The starting design is a 94-residue helical minibinder set against an HSF-type DNA-binding domain-containing protein from Camelineae. Nothing here comes from an experiment: the structures and all changes in binding are computed predictions.

Target sequence: MAQNFPNGLGSFYIGMYKLVEDPSSDPVIPWSKSNNGFVMCNEEARIRSKILLRFNCGKLSEFLSELKYYGFTRVKKTDSGKMEFRNEDFVRGQPERLRDMMLKACRKHRAKFKAKEAAKEAAKELQRLQI

Starting binder sequence: MDEEIREEIEKEMKEIIRRRSKSDDEELRRELLEQFREALKDISVFDLDDEEDLRDVLQMQYPRAVRRDPEFAEFGEFWKLLYELILEVIKRRQ

Backbone model:
């Protein structure tokens, strides 16, 4: 079932957890063996209705960017046709940890924003002094 | 979060958006309001009661909105005003 993409940060985490936890999703996006991540089919046609449309992504690459943005790390050694993603707070049977996953991602992005603004101000000051 | 506080925040957000938005695009204004509503939902769903946690969540919504739709970039200063308003209302009612 296609669902409008939720605008809130928390809705992404809850949506991902419910998607991976749903046994009907196992053919394309089951829990990883380590229980702190998931394995996803990378064939766009197989995941379009179940994943891409659900998260309002037009392309697989867009969804991969969303996963990284929300704090998932891609595991480098995967089977051809599959990708594995992980986060220490995305744990099977422990949905209460999603709060910490979200807050850690927010803190990371807030820190990046502050650093970017500081770099902009430093560049302005350096330009002002160059005469 | 108390429903009365939520309603007050939404009322004030609507007024600020109406009064201070420079965009004629009603769709963008409505989308901005929805982004703040979702942030308020996250505060309630995840029981966020620490000021820094609230700041972390609220400050993430604007960059996320711009990432998804670059037209939100024109709301940067406006977003800062709405963010500070929400934090002020939450602080006053604690």
């Amino acid at each position: 079932m296609a669902q409008n993409f939720p605008n809130g940060l928390g809705s992404f985490y809850i949506g991902m957890y419910k998607l991976v936890e749903d046994p009907s999703s196992d053919p394309v996006i089951p829990w990883s063996k380590s229980n702190n991540g998931f394995v996803m089919c990378n064939e766009e046609a197989r995941i379009r209705s179940k994943i891409l449309l659900r998260f309002n992504c037009g392309k697989l690459s867009e969804f991969l960017s969303e996963l990284k943005y929300y704090g998932f790390t891609r595991v480098k050694k995967t089977d051809s046709g599959k990708m594995e993603f992980r986060n220490e707070d995305f744990v099977r049977g422990q949905p209460e940890r999603l709060r910490d996953m979200m807050l850690k991602a927010c803190r990371k992005h807030r820190a990046k924003f502050k650093a970017k603004e500081a770099a902009k101000e430093a560049a302005k000051e350096l330009q002002r002094l160059q005469i | 979060m108390d429903e009365e506080i939520r309603e007050e925040i939404e009322k004030e957000m609507k007024e600020i958006i109406r009064r201070r938005s420079k965009s004629d695009d009603e769709e963008l204004r409505r989308e901005l309001l929805e982004q703040f509503r979702e942030a308020l939902k996250d505060i309630s769903v995840f029981d966020l009661d620490d000021e820094e946690d609230l700041r972390d969540v609220l400050q993430m919504q604007y960059p996320r909105a711009v990432r998804r739709d670059p037209e939100f970039a024109e709301f940067g200063e406006f977003w800062k005003l709405l963010y500070e308003l929400i934090l002020e209302v939450i602080k006053r009612r604690q």

The binder sits on the target mainly through its second and third helices. On helix 2, Glu34 and Glu38 meet the target's N-terminal loop, Asp42 hydrogen bonds to the backbone just beyond it, and Phe46 rests in a largely nonpolar patch. Helix 3 runs from acidic residues facing target arginines, past Met60 on target Leu9 and Tyr69, to Arg67 and Arg68 beside target Glu66.

Each step edits the parent sequence, meaning the best binder so far. Residues belong to the binder unless marked as the target's.

## Step 1: Positions 34 and 67

Problem: What follows from changing glutamate 34 to aspartate and arginine 67 to phenylalanine?

Solution: Computed binding goes down. In the parent, Glu34 hydrogen bonds to target Asn7, and Arg67 forms a salt bridge with target Glu66. A shorter acid and an uncharged ring could disrupt these links, but the variant cannot be placed reliably.

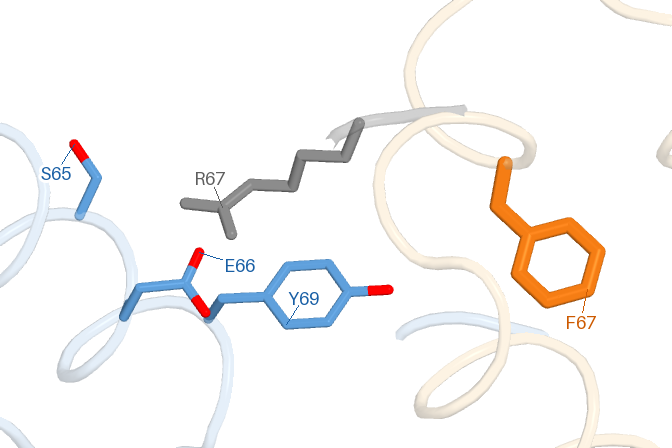
Arginine 67 to phenylalanine, with the old side chain gray, the new one orange, and target Ser65, Glu66 and Tyr69 blue. These views use one predicted model apiece and draw its polar contacts as dashes; the text goes by what most predictions agree on, which may be fewer bonds.

## Step 2: Positions 55 and 68

Problem: How does helix 3 take arginine 55 to proline and arginine 68 to histidine?

Solution: The variant ranks lower, and its position is uncertain. Arg55 sits near the like charge of target Arg110, while Arg68 meets target Phe5 and Glu66. Proline would remove the repulsion but may distort the helix.

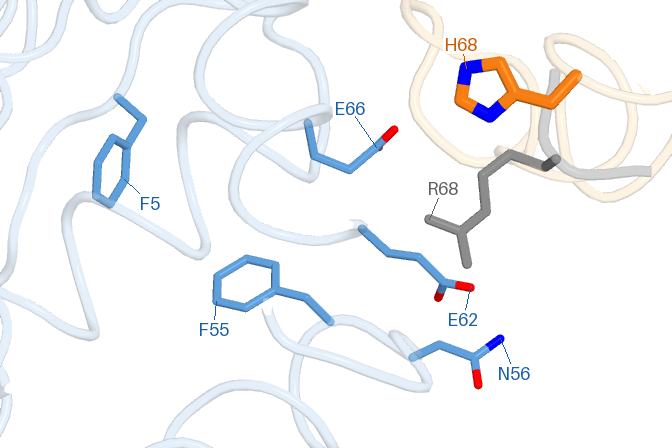
Arginine 68 to histidine, near target Phe5, Glu62 and Glu66.

## Step 3: Positions 38 and 52

Problem: What about reversing charges, with glutamate 38 to arginine and glutamate 52 to lysine?

Solution: The result is inferior by the score, with no dependable structure of the complex. Glu38 normally lies against target Asn7 and Gly8, and Glu52 pairs with target Arg110. Lysine plausibly turns that attraction into repulsion.

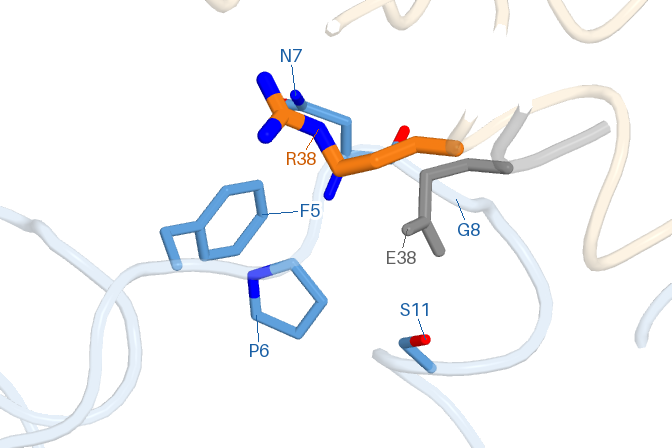
Glutamate 38 to arginine, beside target Asn7, Gly8 and Ser11.

## Step 4: Positions 34 and 35

Problem: How do glutamate 34 to leucine and glutamine 35 to methionine fare on helix 2?

Solution: They lower computed binding. Glu34 hydrogen bonds to target Asn7, which Gln35 grazes. Nonpolar side chains probably suit that amide poorly, though the new arrangement is unresolved.

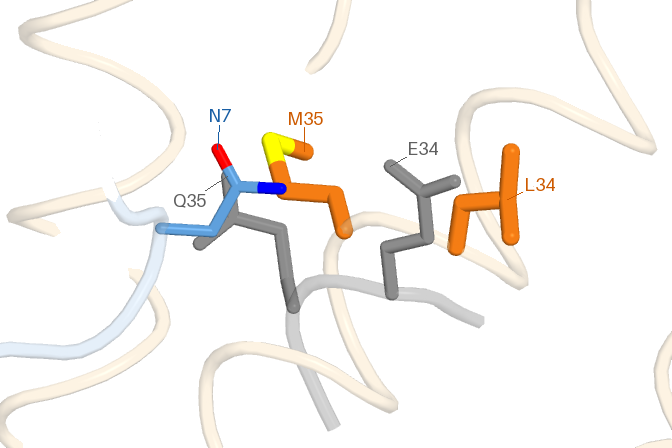
Glutamate 34 to leucine and glutamine 35 to methionine, with target Asn7.

## Step 5: Positions 63 and 68

Problem: What comes of proline 63 to aspartate and arginine 68 to alanine, both on helix 3?

Solution: Computed binding goes up sharply, and both edits enter the parent sequence. Pro63 only brushes target Tyr69, whereas Asp63 packs against target His109 and hydrogen bonds to it. Ala68 gives up the salt bridge to target Glu66 but still touches target Phe5.

Glu31 and Gln35 now reach that ring too, and Gln35 bonds to the backbone of target Pro6, although salt bridges from Asp53 to target Arg99 and Asp56 to target Arg107 disappear. Removing proline may regularize the helix, and alanine may make room for the target's loop. Neither edit can be credited alone.

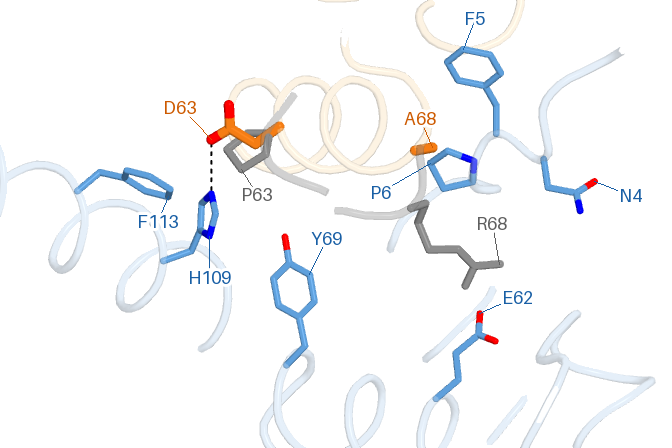
Proline 63 to aspartate and arginine 68 to alanine, with target Phe5, Tyr69 and His109.

## Step 6: Positions 57 and 72

Problem: Where do valine 57 to tryptophan and phenylalanine 72 to valine leave the design?

Solution: It ranks lower. Despite its bulk, Trp57 only skims target Leu9, Met102 and Cys106, as valine does. On helix 4, Val72 still meets target Phe5, but Gln35 on helix 2 loses target Pro6. Tryptophan may fit awkwardly, or the smaller valine may support the target's loop less well.

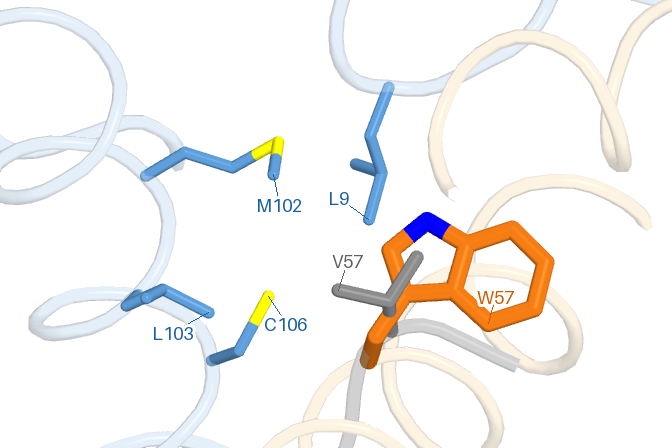
Valine 57 to tryptophan, facing target Leu9, Met102, Leu103 and Cys106.

## Step 7: Positions 48 and 67

Problem: What is the effect of leucine 48 to tyrosine and arginine 67 to tyrosine?

Solution: Computed binding falls steeply, and no trustworthy placement emerges. Leu48, in a loop, rests on target Arg99 and Leu103, where a ring may be too large. Tyr67 cannot reproduce arginine's salt bridge to target Glu66.

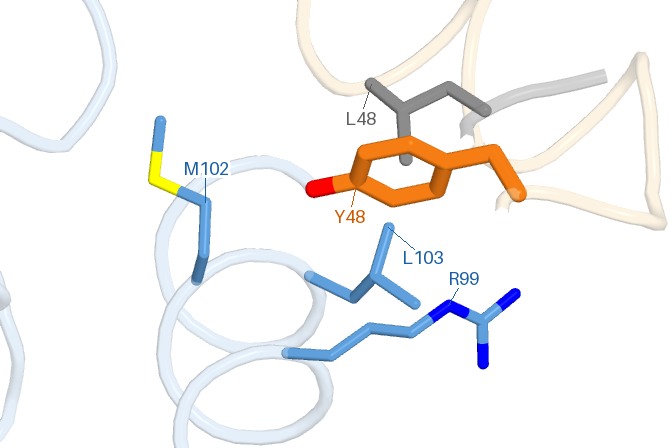
Leucine 48 to tyrosine, by target Arg99, Met102 and Leu103.

## Step 8: Positions 45 and 57

Problem: What happens with valine 45 to isoleucine and valine 57 to leucine?

Solution: This variant is superior by the score and becomes the parent sequence. Ile45, like valine, hardly reaches target Ile14. Leu57 turns glancing contacts into packing against target Leu9, Met102 and Cys106. Its extra reach seems to suit this nonpolar patch, though the edits are not tested separately.

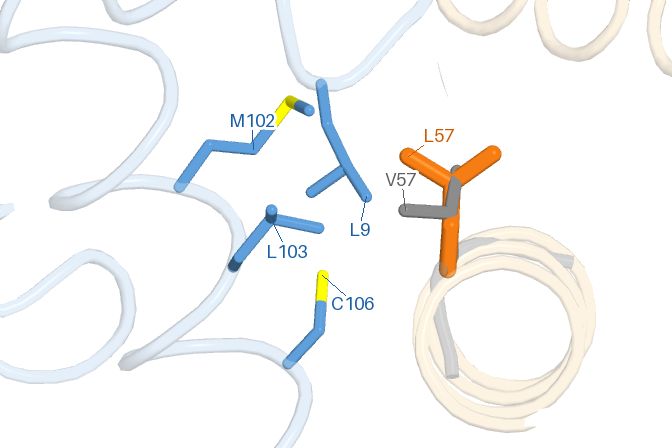
Valine 57 to leucine, facing target Leu9, Met102, Leu103 and Cys106.

## Step 9: Positions 42 and 65

Problem: How does the design respond to aspartate 42 to asparagine and alanine 65 to glutamine?

Solution: It ranks far lower. Asp42 hydrogen bonds to the backbone of target Leu9 and Gly10, while Asn42 holds only the latter. Gln65 loses alanine's contact with target Phe5, and Leu28 and Glu31 also leave that ring. The longer glutamine may displace the target's loop.

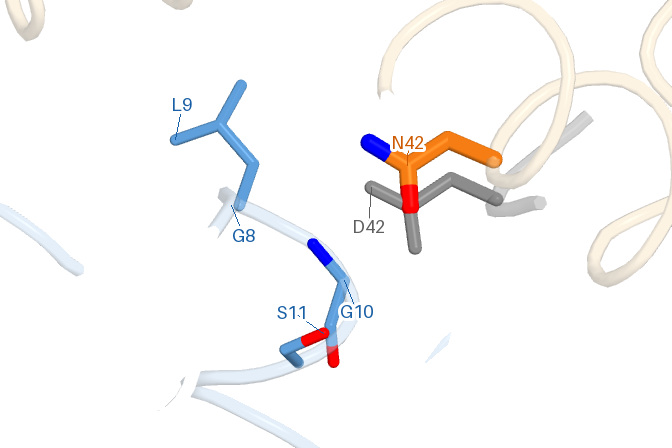
Aspartate 42 to asparagine, with target Gly8, Leu9, Gly10 and Ser11.

## Step 10: Positions 42 and 64

Problem: What do aspartate 42 to threonine and arginine 64 to lysine bring?

Solution: Computed binding is about level, so the parent stays. Thr42 loses the backbone bond to target Leu9, keeps that to target Gly10 and touches target Met102. Lys64 trades arginine's hydrogen bonds with target Asn7 and Tyr70 for a salt bridge to target Glu66. Gains and losses appear to cancel.

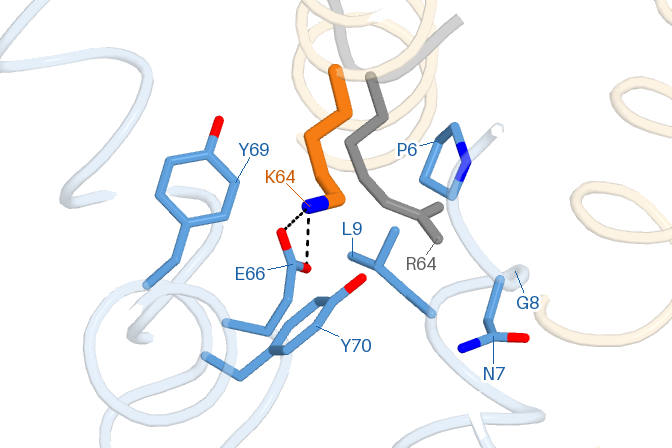
Arginine 64 to lysine, among target Asn7, Glu66, Tyr69 and Tyr70.

## Step 11: Positions 38 and 64

Problem: What if glutamate 38 to glutamine accompanies arginine 64 to lysine?

Solution: The ranking hardly moves, and neither edit is kept. Gln38 still lies on target Gly8 but loses the backbone bond there and the contact with target Asn7. Lys64 retains the hydrogen bond to target Tyr70, suggesting that it covers part of arginine's role.

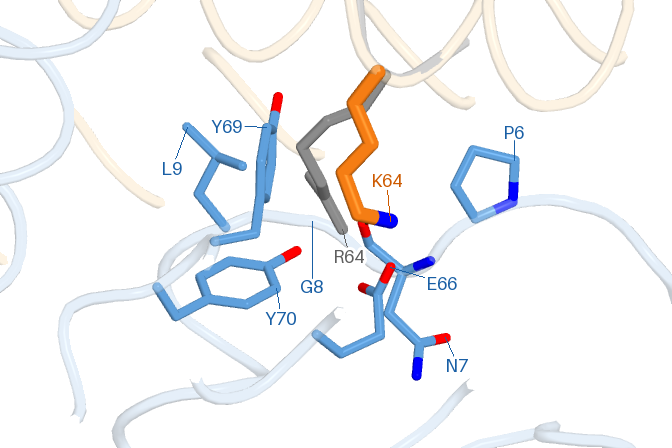
Arginine 64 to lysine, near target Pro6, Tyr69 and Tyr70.

## Step 12: Positions 28 and 61

Problem: How do leucine 28 to phenylalanine and glutamine 61 to valine compare with the parent?

Solution: The pair is far inferior by the score and cannot be positioned with confidence. Leu28 ordinarily contacts target Phe5, and Gln61 lies lightly along target Pro6 through Leu9. A larger ring might crowd the target's loop, or beta-branched valine might unsettle helix 3.

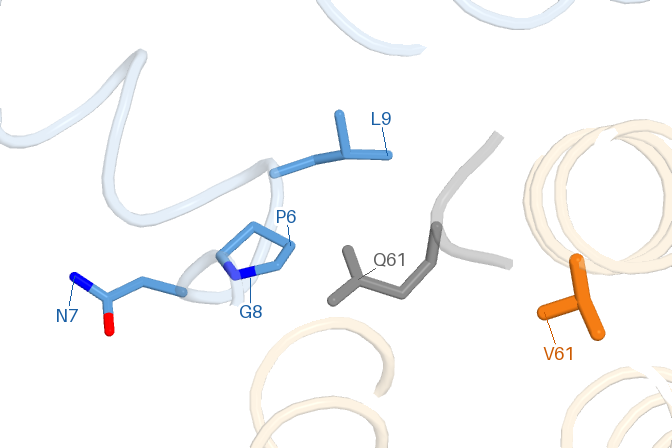
Glutamine 61 to valine, alongside target Pro6, Asn7, Gly8 and Leu9.

## Step 13: Positions 38 and 59

Problem: What results from glutamate 38 to glutamine and glutamine 59 to leucine?

Solution: Computed binding is essentially unchanged, and the parent remains. Gln38 preserves the backbone bond to target Gly8. Leu59 replaces faint contacts with packing on target Arg110 and Phe113, perhaps offset by the lost salt bridge between Glu52 and target Arg110.

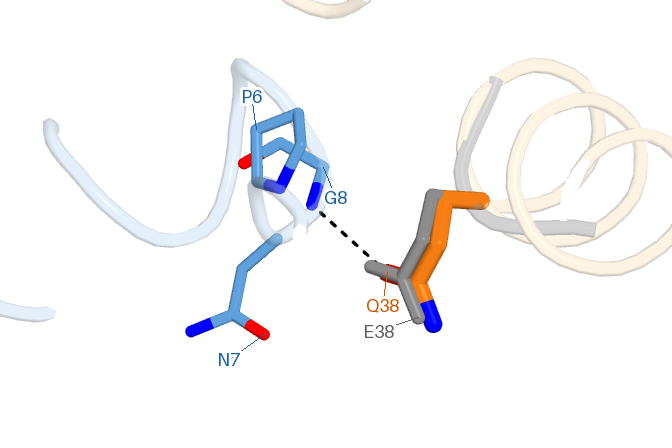
Glutamate 38 to glutamine, beside target Pro6, Asn7 and Gly8.

## Step 14: Positions 47 and 64

Problem: Where do aspartate 47 to glycine and arginine 64 to lysine rank?

Solution: They rank below the parent. Loop position 47 scarcely meets target Arg99 before or after. Lys64 again swaps its hydrogen bonds for a salt bridge to target Glu66. Since lysine is tolerated in earlier pairings, added loop flexibility from glycine is the likelier cause.

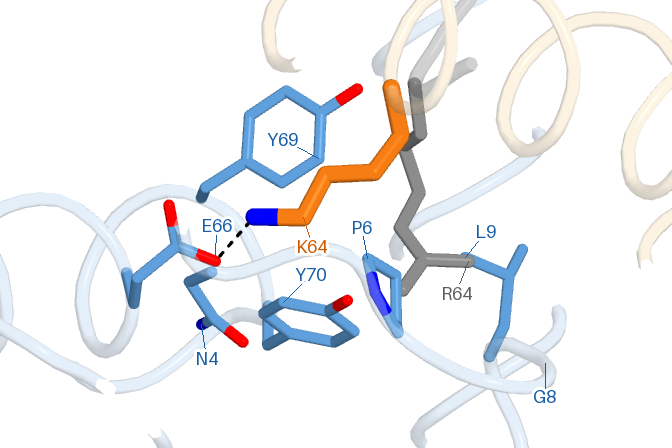
Arginine 64 to lysine, with target Pro6, Glu66 and Tyr70.

## Step 15: Positions 48 and 64

Problem: How does leucine 48 to isoleucine combine with arginine 64 to lysine?

Solution: The variant roughly ties with the parent and is not adopted. Ile48 keeps target Leu103 but leaves target Arg99, and Lys64 packs only against target Tyr70. The contacts do not explain why these losses cost so little.

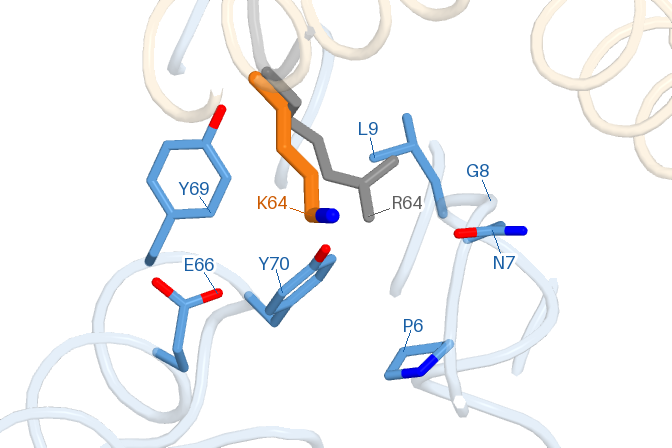
Arginine 64 to lysine, by target Leu9, Tyr69 and Tyr70.

## Step 16: Positions 38 and 65

Problem: What follows from glutamate 38 to glutamine with alanine 65 to threonine?

Solution: Computed binding drops. Gln38 keeps the bond to target Gly8, and Thr65 still touches target Phe5, but Leu28 loses that ring. Gln38 is tolerated elsewhere, so the extra bulk at position 65 is the more probable cause.

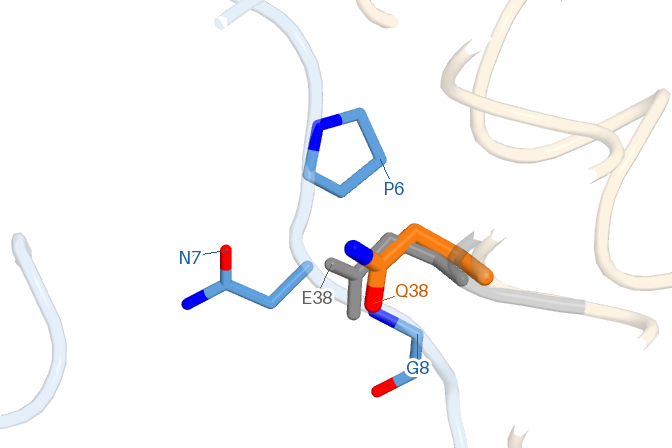
Glutamate 38 to glutamine, near target Pro6, Asn7 and Gly8.

## Step 17: Positions 46 and 55

Problem: What happens with phenylalanine 46 to leucine and arginine 55 to tyrosine?

Solution: The design ranks much lower. Phe46 spans target Gly10, Ile14, Leu98, Arg99 and Met102, of which Leu46 retains only Arg99 and Met102. Tyr55 stays against target Arg110 without the like charge, while Leu28 and Glu31 lose target Phe5. Losing the Phe46 ring may loosen helix 2 along its length, though tyrosine could share the blame.

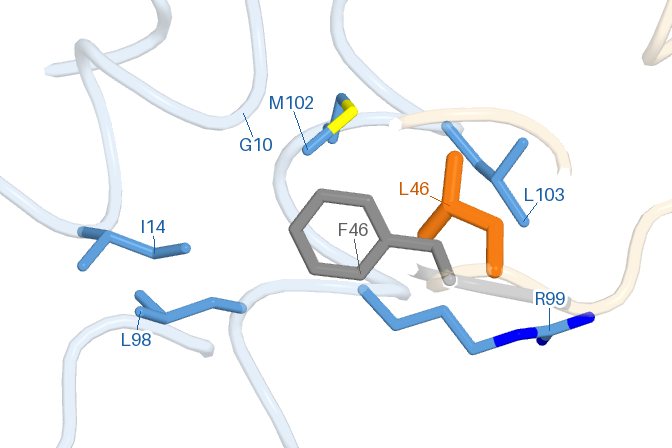
Phenylalanine 46 to leucine, among target Gly10, Ile14, Leu98, Arg99 and Met102.

## What this target wants

The best design comes from step 8 and ranks far above the start, with a confidently predicted interface. It carries valine 45 to isoleucine, valine 57 to leucine, proline 63 to aspartate and arginine 68 to alanine.

Final binder sequence: MDEEIREEIEKEMKEIIRRRSKSDDEELRRELLEQFREALKDISIFDLDDEEDLRDLLQMQYDRAVRADPEFAEFGEFWKLLYELILEVIKRRQ

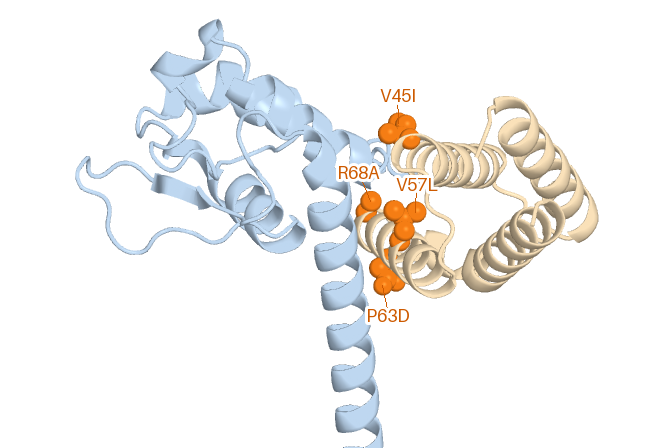
The final complex, with the target pale blue, the binder pale orange and side chains that differ from the start as orange spheres.

The predictions favor a nonpolar center against the target's helices: an aromatic ring at 46, leucine or isoleucine at 48, and leucine at 57, alongside the unedited Met60. Around target Phe5 they favor small alanines at 65 and 68, with Leu28, Glu31 and Phe72 also meeting the ring.

Among the polar contacts, they favor Gln35 and Asp42 on the target backbone, Asp63 at target His109, acids at 52 and 56 facing target Arg110, and Arg67 facing target Glu66. Glutamine at 38, threonine at 42 and lysine at 64 appear tolerable.

Because every step pairs its edits, the cautions are inferences. The predictions argue against proline in helix 3, glycine at 47, a smaller side chain at 46, more bulk at 65, large rings at 48 or 57, and removing or reversing the charges at 52 and 67.